Q: The target is the YokE-like PH domain-containing protein from Actinomycetospora.

Target sequence: MPSMAHPIRHGSTTPDHPRRPHPLSARLPRFDETVQYDVIRDSLMPEEQIDGVYASDSAIALCGITNRRVILLDTAFPGGRAALITAPYSRITTVAYVSTEDDPIFSRTVAIQIGRTFYEVTCRGEQQAAEIHDLITWHLID

Starting minibinder sequence: GISEKMREVMRKLIEVLEKYQKGADEEEIKEEAQKLLKELKEERKKEKDPKITADLFIIIILIKLFIYEPNDRYANTIIKMLRNLLSQ

Folding the sequences together gives this model.
């Protein structure tokens, strides 16, 4: 945790100020199952690093989050197709928790806005949804 | 064009997925799908048309996900994509 005596507005502008904790400081990527992890790993660019890989129960089959982009497998792509969507963070407008009448307090669904389209990722649980939200938020701000 | 061997593999995949949707034993379906996945991967390596290889890349991903966790949504999507390729 960074020091509370910090100057507020900066990344690491003073040499003696501890760097703020980073959600990507974990050494091992989070993933739900090996199969989704392998799919994302096989499509990475050189030196690209996985932050997390998440299974989804929606039309989106999986969500990969890397240090460069978000990767979505959309099984409901027009024309009865599937698409492996790549979205660099500059193309992501919004990441949002989605509550429903059935789960107004405990959301496992995150919506990711790419261009003008919202893609819903319905995670295995609330922890996974929170991780996606935090990772993407960090990359959007950074 | 798609080779006759690849067409044969794709037809067999459709048959296996349709058997799954009709209630065939899941472990038998996974075993059959795994064998056909291996054949499909080998035939993809020989394919030269980039549009076909791109479609097969996505189909292969979906088959891997289906084998891990079978469900009708994946089966339906795979069948539709295979039928689209076979219609060409």
């Amino acid at each position: 945790m960074p020091s509370m005596a910090h100057p507020i507005r900066h990344g690491s502008t003073t040499p003696d100020h501890p760097r703020r904790p980073h959600p990507l400081s974990a050494r091992l990527p989070r993933f739900d199952e090996t199969v989704q992890y392998d799919v994302i790993r096989d499509s990475l660019m050189p030196e690209e690093q996985i932050d997390g890989v998440y299974a989804s129960d929606s039309a989106i089959a999986l969500c990969g989050i890397t240090n460069r982009r978000v990767i979505l497998l959309d099984t409901a792509f027009p024309g009865g197709r599937a698409a492996l969507i790549t979205a660099p963070y500059s193309r992501i407008t919004t990441v949002a928790y989605v509550s429903t009448e059935d789960d107004p307090i405990f959301s496992r669904t995150v919506a990711i806005q790419i261009g003008r389209t919202f893609y819903e990722v319905t995670c295995r649980g609330e922890q996974q949804a929170a991780e996606i939200h935090d990772l993407i938020t960090w990359h959007l701000i950074d | 064009g798609i080779s006759e061997k690849m067409r044969e593999v794709m037809r067999k995949l459709i048959e296996v997925l349709e058997k799954y949707q009709k209630g065939a034993d899941e472990e038998e379906i996974k075993e059959e799908a795994q064998k056909l996945l291996k054949e499909l991967k080998e035939e993809r390596k020989k394919e030269k048309d980039p549009k076909i290889t791109a479609d097969l890349f996505i189909i292969i991903i979906l088959i891997k996900l289906f084998i891990y966790e079978p469900n009708d949504r994946y089966a339906n999507t795979i069948i539709k994509m295979l039928r689209n390729l076979l219609s060409q």

A: All structures and outcomes here are computed predictions, with no experimental confirmation.

Q: Is F57W/E69T/Y74L/T77S expected to enhance or reduce affinity?

A: It is expected to reduce it. Binder W57 packs more fully on target L84, but E69T removes a salt bridge to target R124, and Y74L gives up packing on target A61 and T75. Those losses probably outweigh the gain.

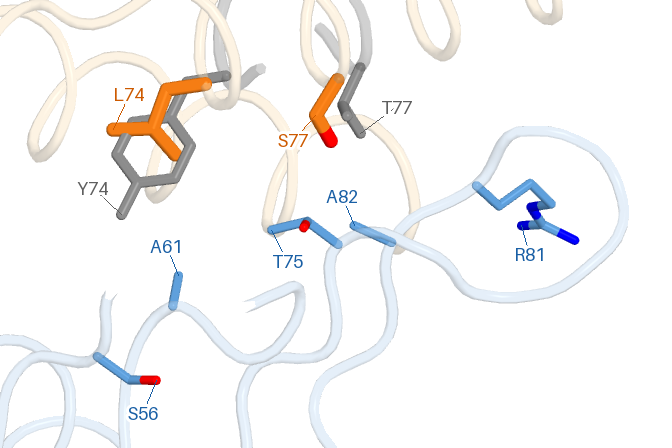
T77S and Y74L near target A61, T75 and A82, with old side chains gray, new ones orange and target residues blue. Each close-up shows one of several predicted models, with close polar atoms joined by dashes; the discussion ignores those that don't recur across predictions.

Q: Is L62M/K64P/L65W/Y68H predicted to bind worse than the running best?

A: Yes, far worse, with no reliable placement on the target. Binder L65 originally packs against target V35, Q36 and L62. Tryptophan may crowd that patch, while proline may distort the binder's helix 3.

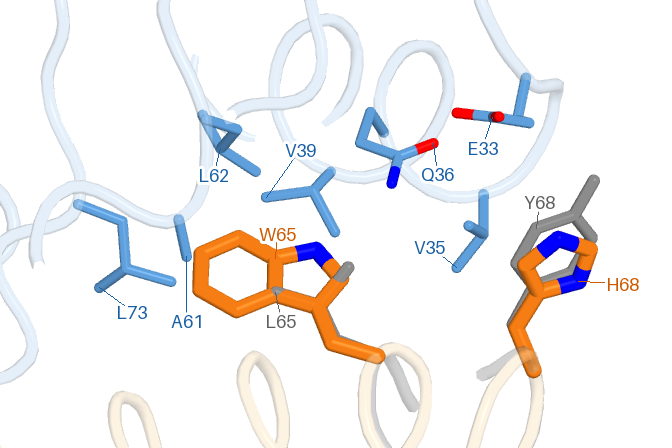
L65W and Y68H, laid onto the earlier pose, near target E33, V35, Q36 and L62.

Q: Would you expect F57W/L65V/K80E to loosen the binder's hold?

A: Yes, it is predicted to loosen greatly, and the docking becomes uncertain. Of the three original residues, only binder L65 packs substantially on the target, so valine's shorter reach is a plausible cause.

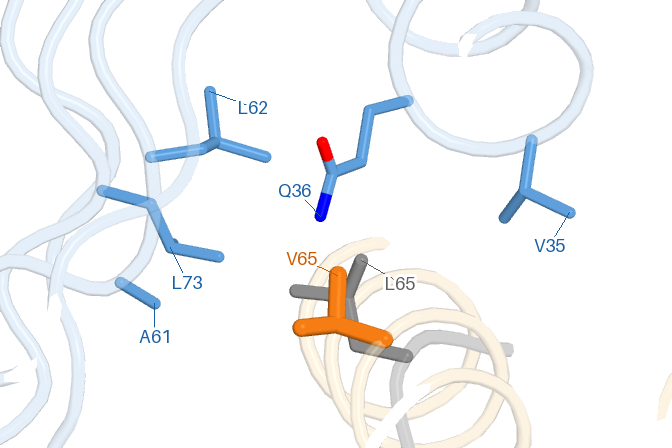
L65V near target V35, Q36 and L62.

Q: Does K64M/R73T/M81W improve complementarity at the interface?

A: No, predicted binding worsens sharply, with no dependable bound structure. In the binder's helix 4, R73 originally rests on target A59, and M81 on target R81 and A82. Shortening one and enlarging the other may unseat that helix.

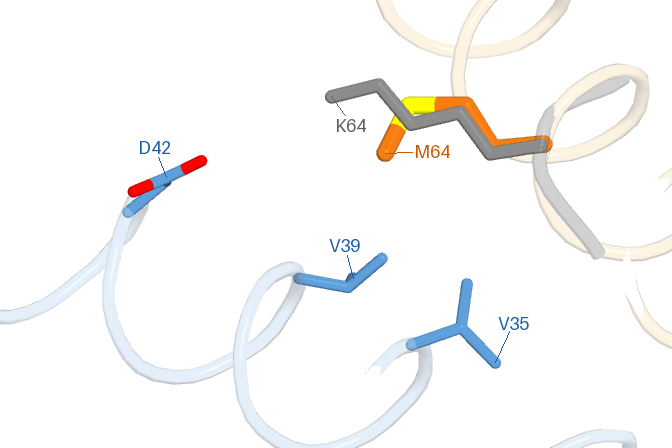
K64M, overlaid on the earlier pose, near target V35, V39 and D42.

Q: How does predicted affinity change with R73Q/N84H?

A: It falls steeply. Binder position 73 trades packing on target A59 for a hydrogen bond to target T75, while binder position 84 has no lasting contact either way. Despite some gains elsewhere, binder E69 loses its salt bridge, and binder L65 and M81 lose some packing, which may explain the fall.

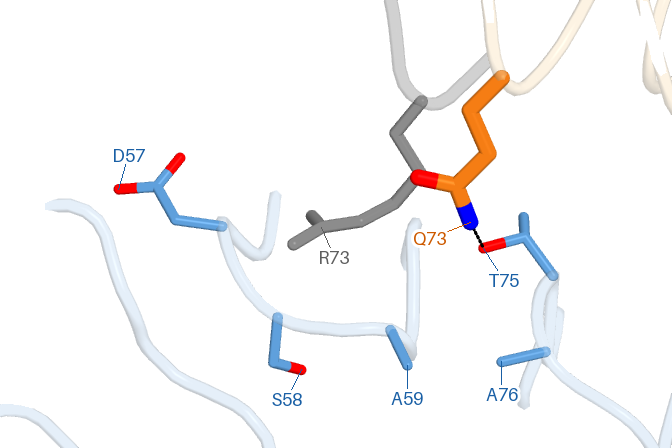
R73Q near target S58, A59 and T75.

Q: Is K64R/L65V/E69D/Y74L expected to enhance or reduce affinity?

A: It is expected to reduce it greatly, leaving the binding mode unresolved. Binder L65, E69 and Y74 all contact the target, and their shorter replacements may fail to reach it.

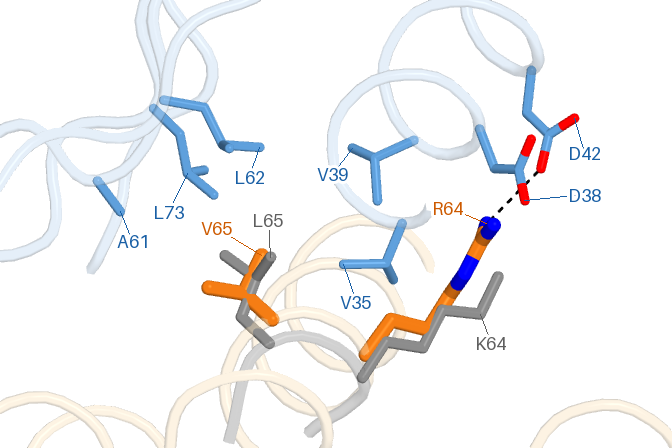
L65V and K64R near target V35, V39, D42 and L62.

Q: Is I2L/I61M/Y68H predicted to bind worse than the running best?

A: No, it is predicted to bind better and becomes the running best. In helix 3, binder M61 keeps the contact with target V39 and adds target L84, perhaps because methionine is longer and more flexible. Binder H68 preserves the packing on target E33 and V35, and L2 makes no stable contact. Binder F57 and K64 also gain packing, though L65 loses target V35. No single mutation can be credited.

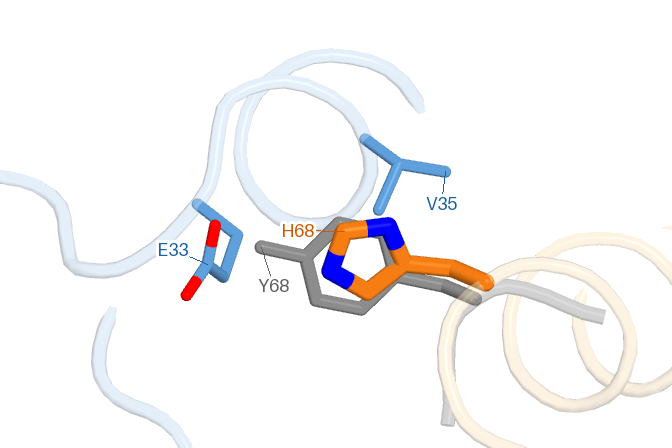
Y68H beside target E33 and V35.

Q: Would you expect L62R/R73G to loosen the hold?

A: Yes, the modelled hold is far looser, with no trustworthy pose. L62R puts a charge where leucine packs on the hydrophobic target L73, and R73G removes the side chain that now hydrogen-bonds to the backbone of target S58. Either could be costly.

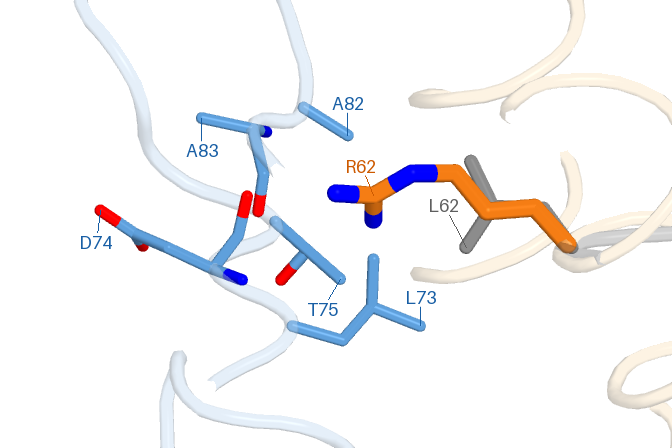
L62R, laid onto the earlier pose, near target L73, T75 and A82.

Q: Does M61E/L65F improve complementarity?

A: No, predicted binding is much worse, and the binder's placement is uncertain. Glutamate probably suits the nonpolar target V39 and L84 poorly, while phenylalanine may be too bulky beside target Q36 and L62.

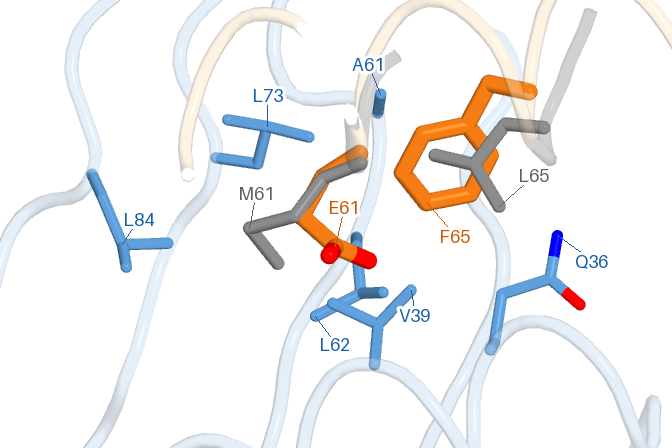
L65F and M61E near target Q36, V39, L62 and L84.

Q: Describe the change in predicted affinity from A54D/T77A.

A: It rises, and both mutations are carried forward. Binder T77 hydrogen-bonds to the backbone of target T75 and packs on target A82, whereas alanine simply packs on that T75. Binder D54 has no lasting contact, but its neighbor D55 gains a salt bridge to target R81. The binder may settle more favorably, though which mutation is responsible is unclear.

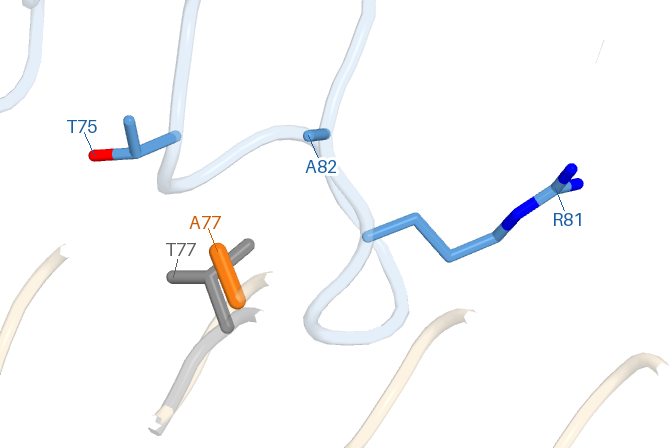
T77A near target T75, R81 and A82.

Q: Is R73Y/Y74F expected to enhance or reduce affinity?

A: A large reduction is expected. Binder F74 still packs on target A61. Binder Y73 lies against target S58 and A59 but lacks arginine's hydrogen bonds to the backbone of target D57 and S58, suggesting that this loop needs a well-placed donor.

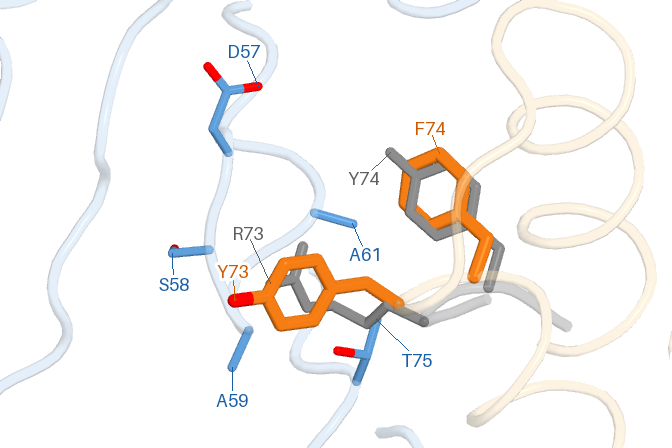
R73Y and Y74F near target D57, S58, A59 and A61.

Q: Is Y20W/N71K/R73Q/K80N predicted to bind worse than the running best?

A: No, predicted binding is better, so all four are kept. Binder Q73 hydrogen-bonds to both target T75 and the backbone of target S58. Binder K71 only grazes target D57, W20 makes no stable contact, and packing diminishes at binder positions 74 and 80. Bridging two target loops may help, but R73Q also appears in the much poorer R73Q/N84H variant, so its value probably depends on context.

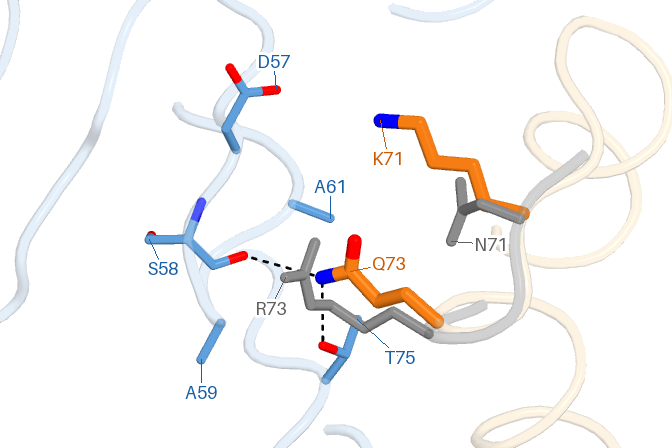
R73Q and N71K near target D57, S58 and T75.

Q: Would you expect L65M/Q73M to loosen the hold?

A: Yes, a much looser hold is predicted. Binder M73 packs on target A61 and T75 but cannot supply glutamine's hydrogen bonds, a likely cost. Meanwhile, binder position 65 shifts its packing from target Q36 to target L62.

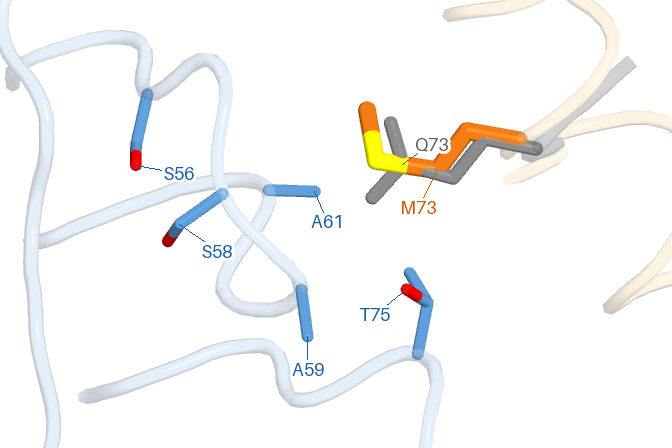
Q73M near target S58, A61 and T75.

Q: Does M61T/H68F/Q73R/N80K improve complementarity?

A: No, modelled binding worsens greatly. The short binder T61 misses target L84, and binder R73 bonds to the backbone of target D57 and S58 but leaves target T75. Binder F68 keeps histidine's contacts, yet F57, K64 and L65 each lose packing, suggesting a less snug helix 3.

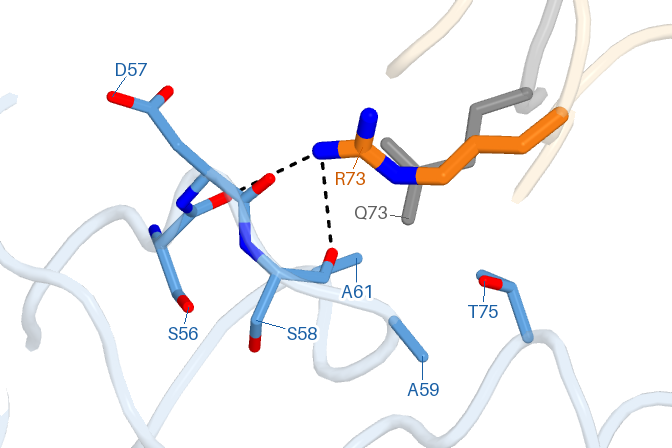
Q73R near target D57, S58 and T75.

Q: What happens to predicted affinity with F57I/N80Y?

A: It falls. Binder Y80 gains a backbone hydrogen bond to target G79 and packs along target G79 to R81. However, binder I57 loses all of phenylalanine's packing on target D42, S43 and L84, which seems to matter more.

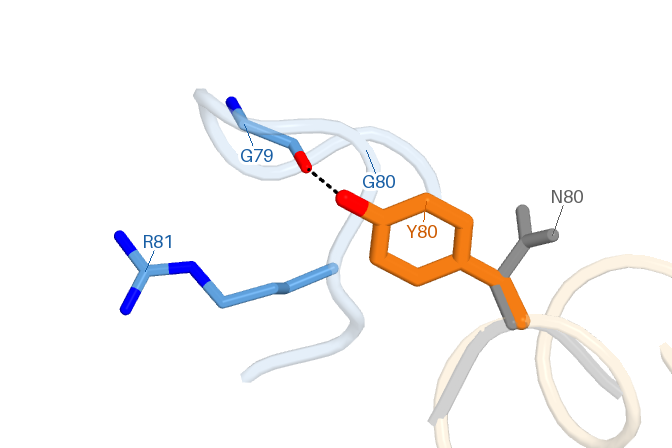
N80Y beside target G79, G80 and R81.

Q: Is M61L/L62I/Q73I/N80D expected to enhance or reduce affinity?

A: It is expected to reduce it sharply. Binder L61 misses target L84, binder I62 only brushes target L73, and binder I73 forfeits glutamine's hydrogen bonds. New contacts, including binder D80 on target G80, apparently cannot compensate.

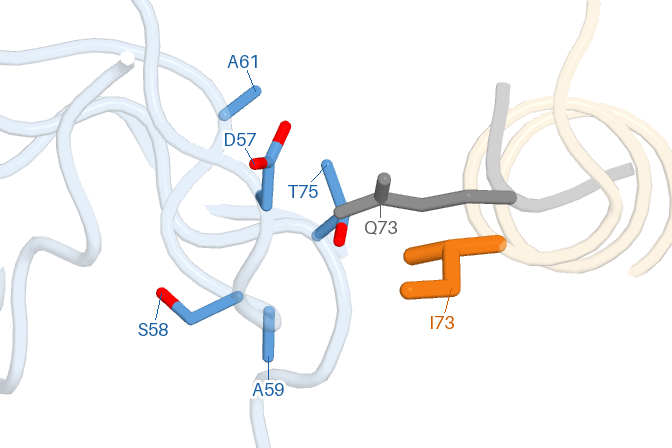
Q73I near target S58, A59 and T75.

Q: Is M61I/I63L/A77V predicted to bind worse than the running best?

A: No, the predictions are comparable, and the running best stays. Binder I61 loses target L84, while binder V77 gains packing on target R81 and A82, so the changes may cancel. Binder position 63 has no lasting contact with either side chain.

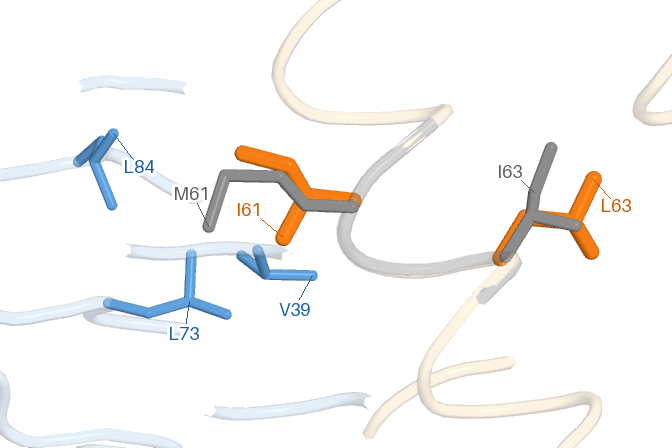
M61I and I63L with target V39, L73 and L84.

Q: Would you expect L65V/H68K/N80K to loosen the hold?

A: Yes, the predicted hold loosens greatly. Binder V65 no longer packs on target Q36, and binder K68 keeps target V35 but loses target E33, despite their opposite charges. Binder K80 packs on target G80, apparently too little to offset those losses.

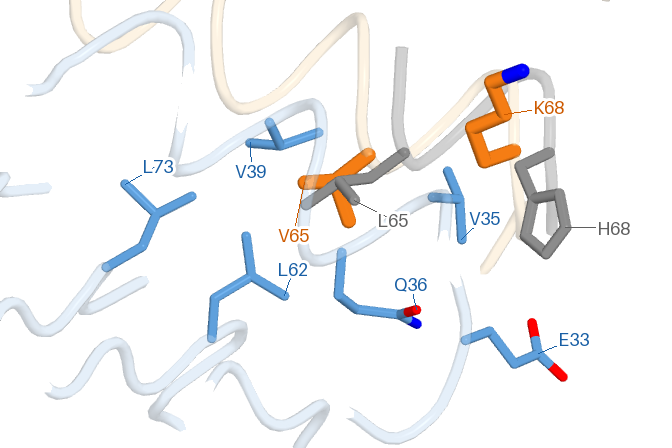
L65V and H68K near target E33, V35 and Q36.

Q: Which design is best overall?

A: The one carrying I2L/Y20W/A54D/I61M/Y68H/N71K/R73Q/T77A/K80N. It is predicted to bind far better than the start, with a confidently modelled interface.

Final sequence: GLSEKMREVMRKLIEVLEKWQKGADEEEIKEEAQKLLKELKEERKKEKDPKITDDLFIIIMLIKLFIHEPKDQYANAIINMLRNLLSQ

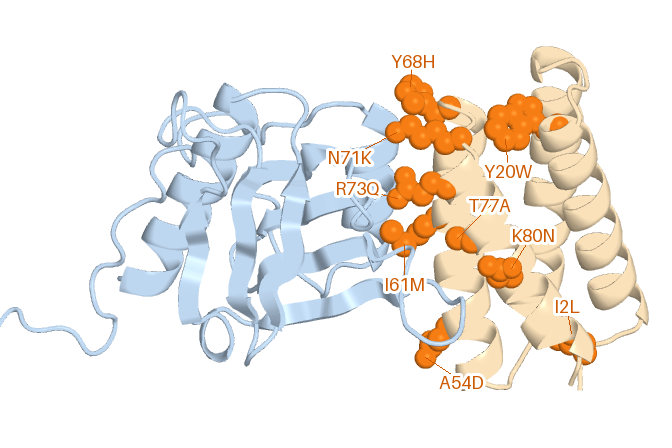
The final complex, with the target pale blue, the binder pale orange and side chains that differ from the start as orange spheres.

Q: What does this target want from a binder?

A: The predictions favor a largely hydrophobic face on the binder's helix 3. That means an aromatic F57 against target D42, S43 and L84, I58 on target A82 to L84, and a flexible M61 spanning target V39 and L84. Binder leucines 62 and 65 meet target L73 and Q36, respectively. Binder K64 adds a salt bridge to target D42, and a ring at binder position 68 covers target E33 and V35.

On helix 4, they favor a hydrogen-bond donor at position 73, ideally a glutamine placed to reach both target T75 and the backbone of target S58. A small alanine or valine suits binder position 77, and binder M81 packs on target A82.

The predictions disfavor variants that replace binder F57, L62, L65 or Y74, put a charge at 61 or proline in helix 3, or make 73 nonpolar. Because every variant combines mutations, these preferences remain inferences.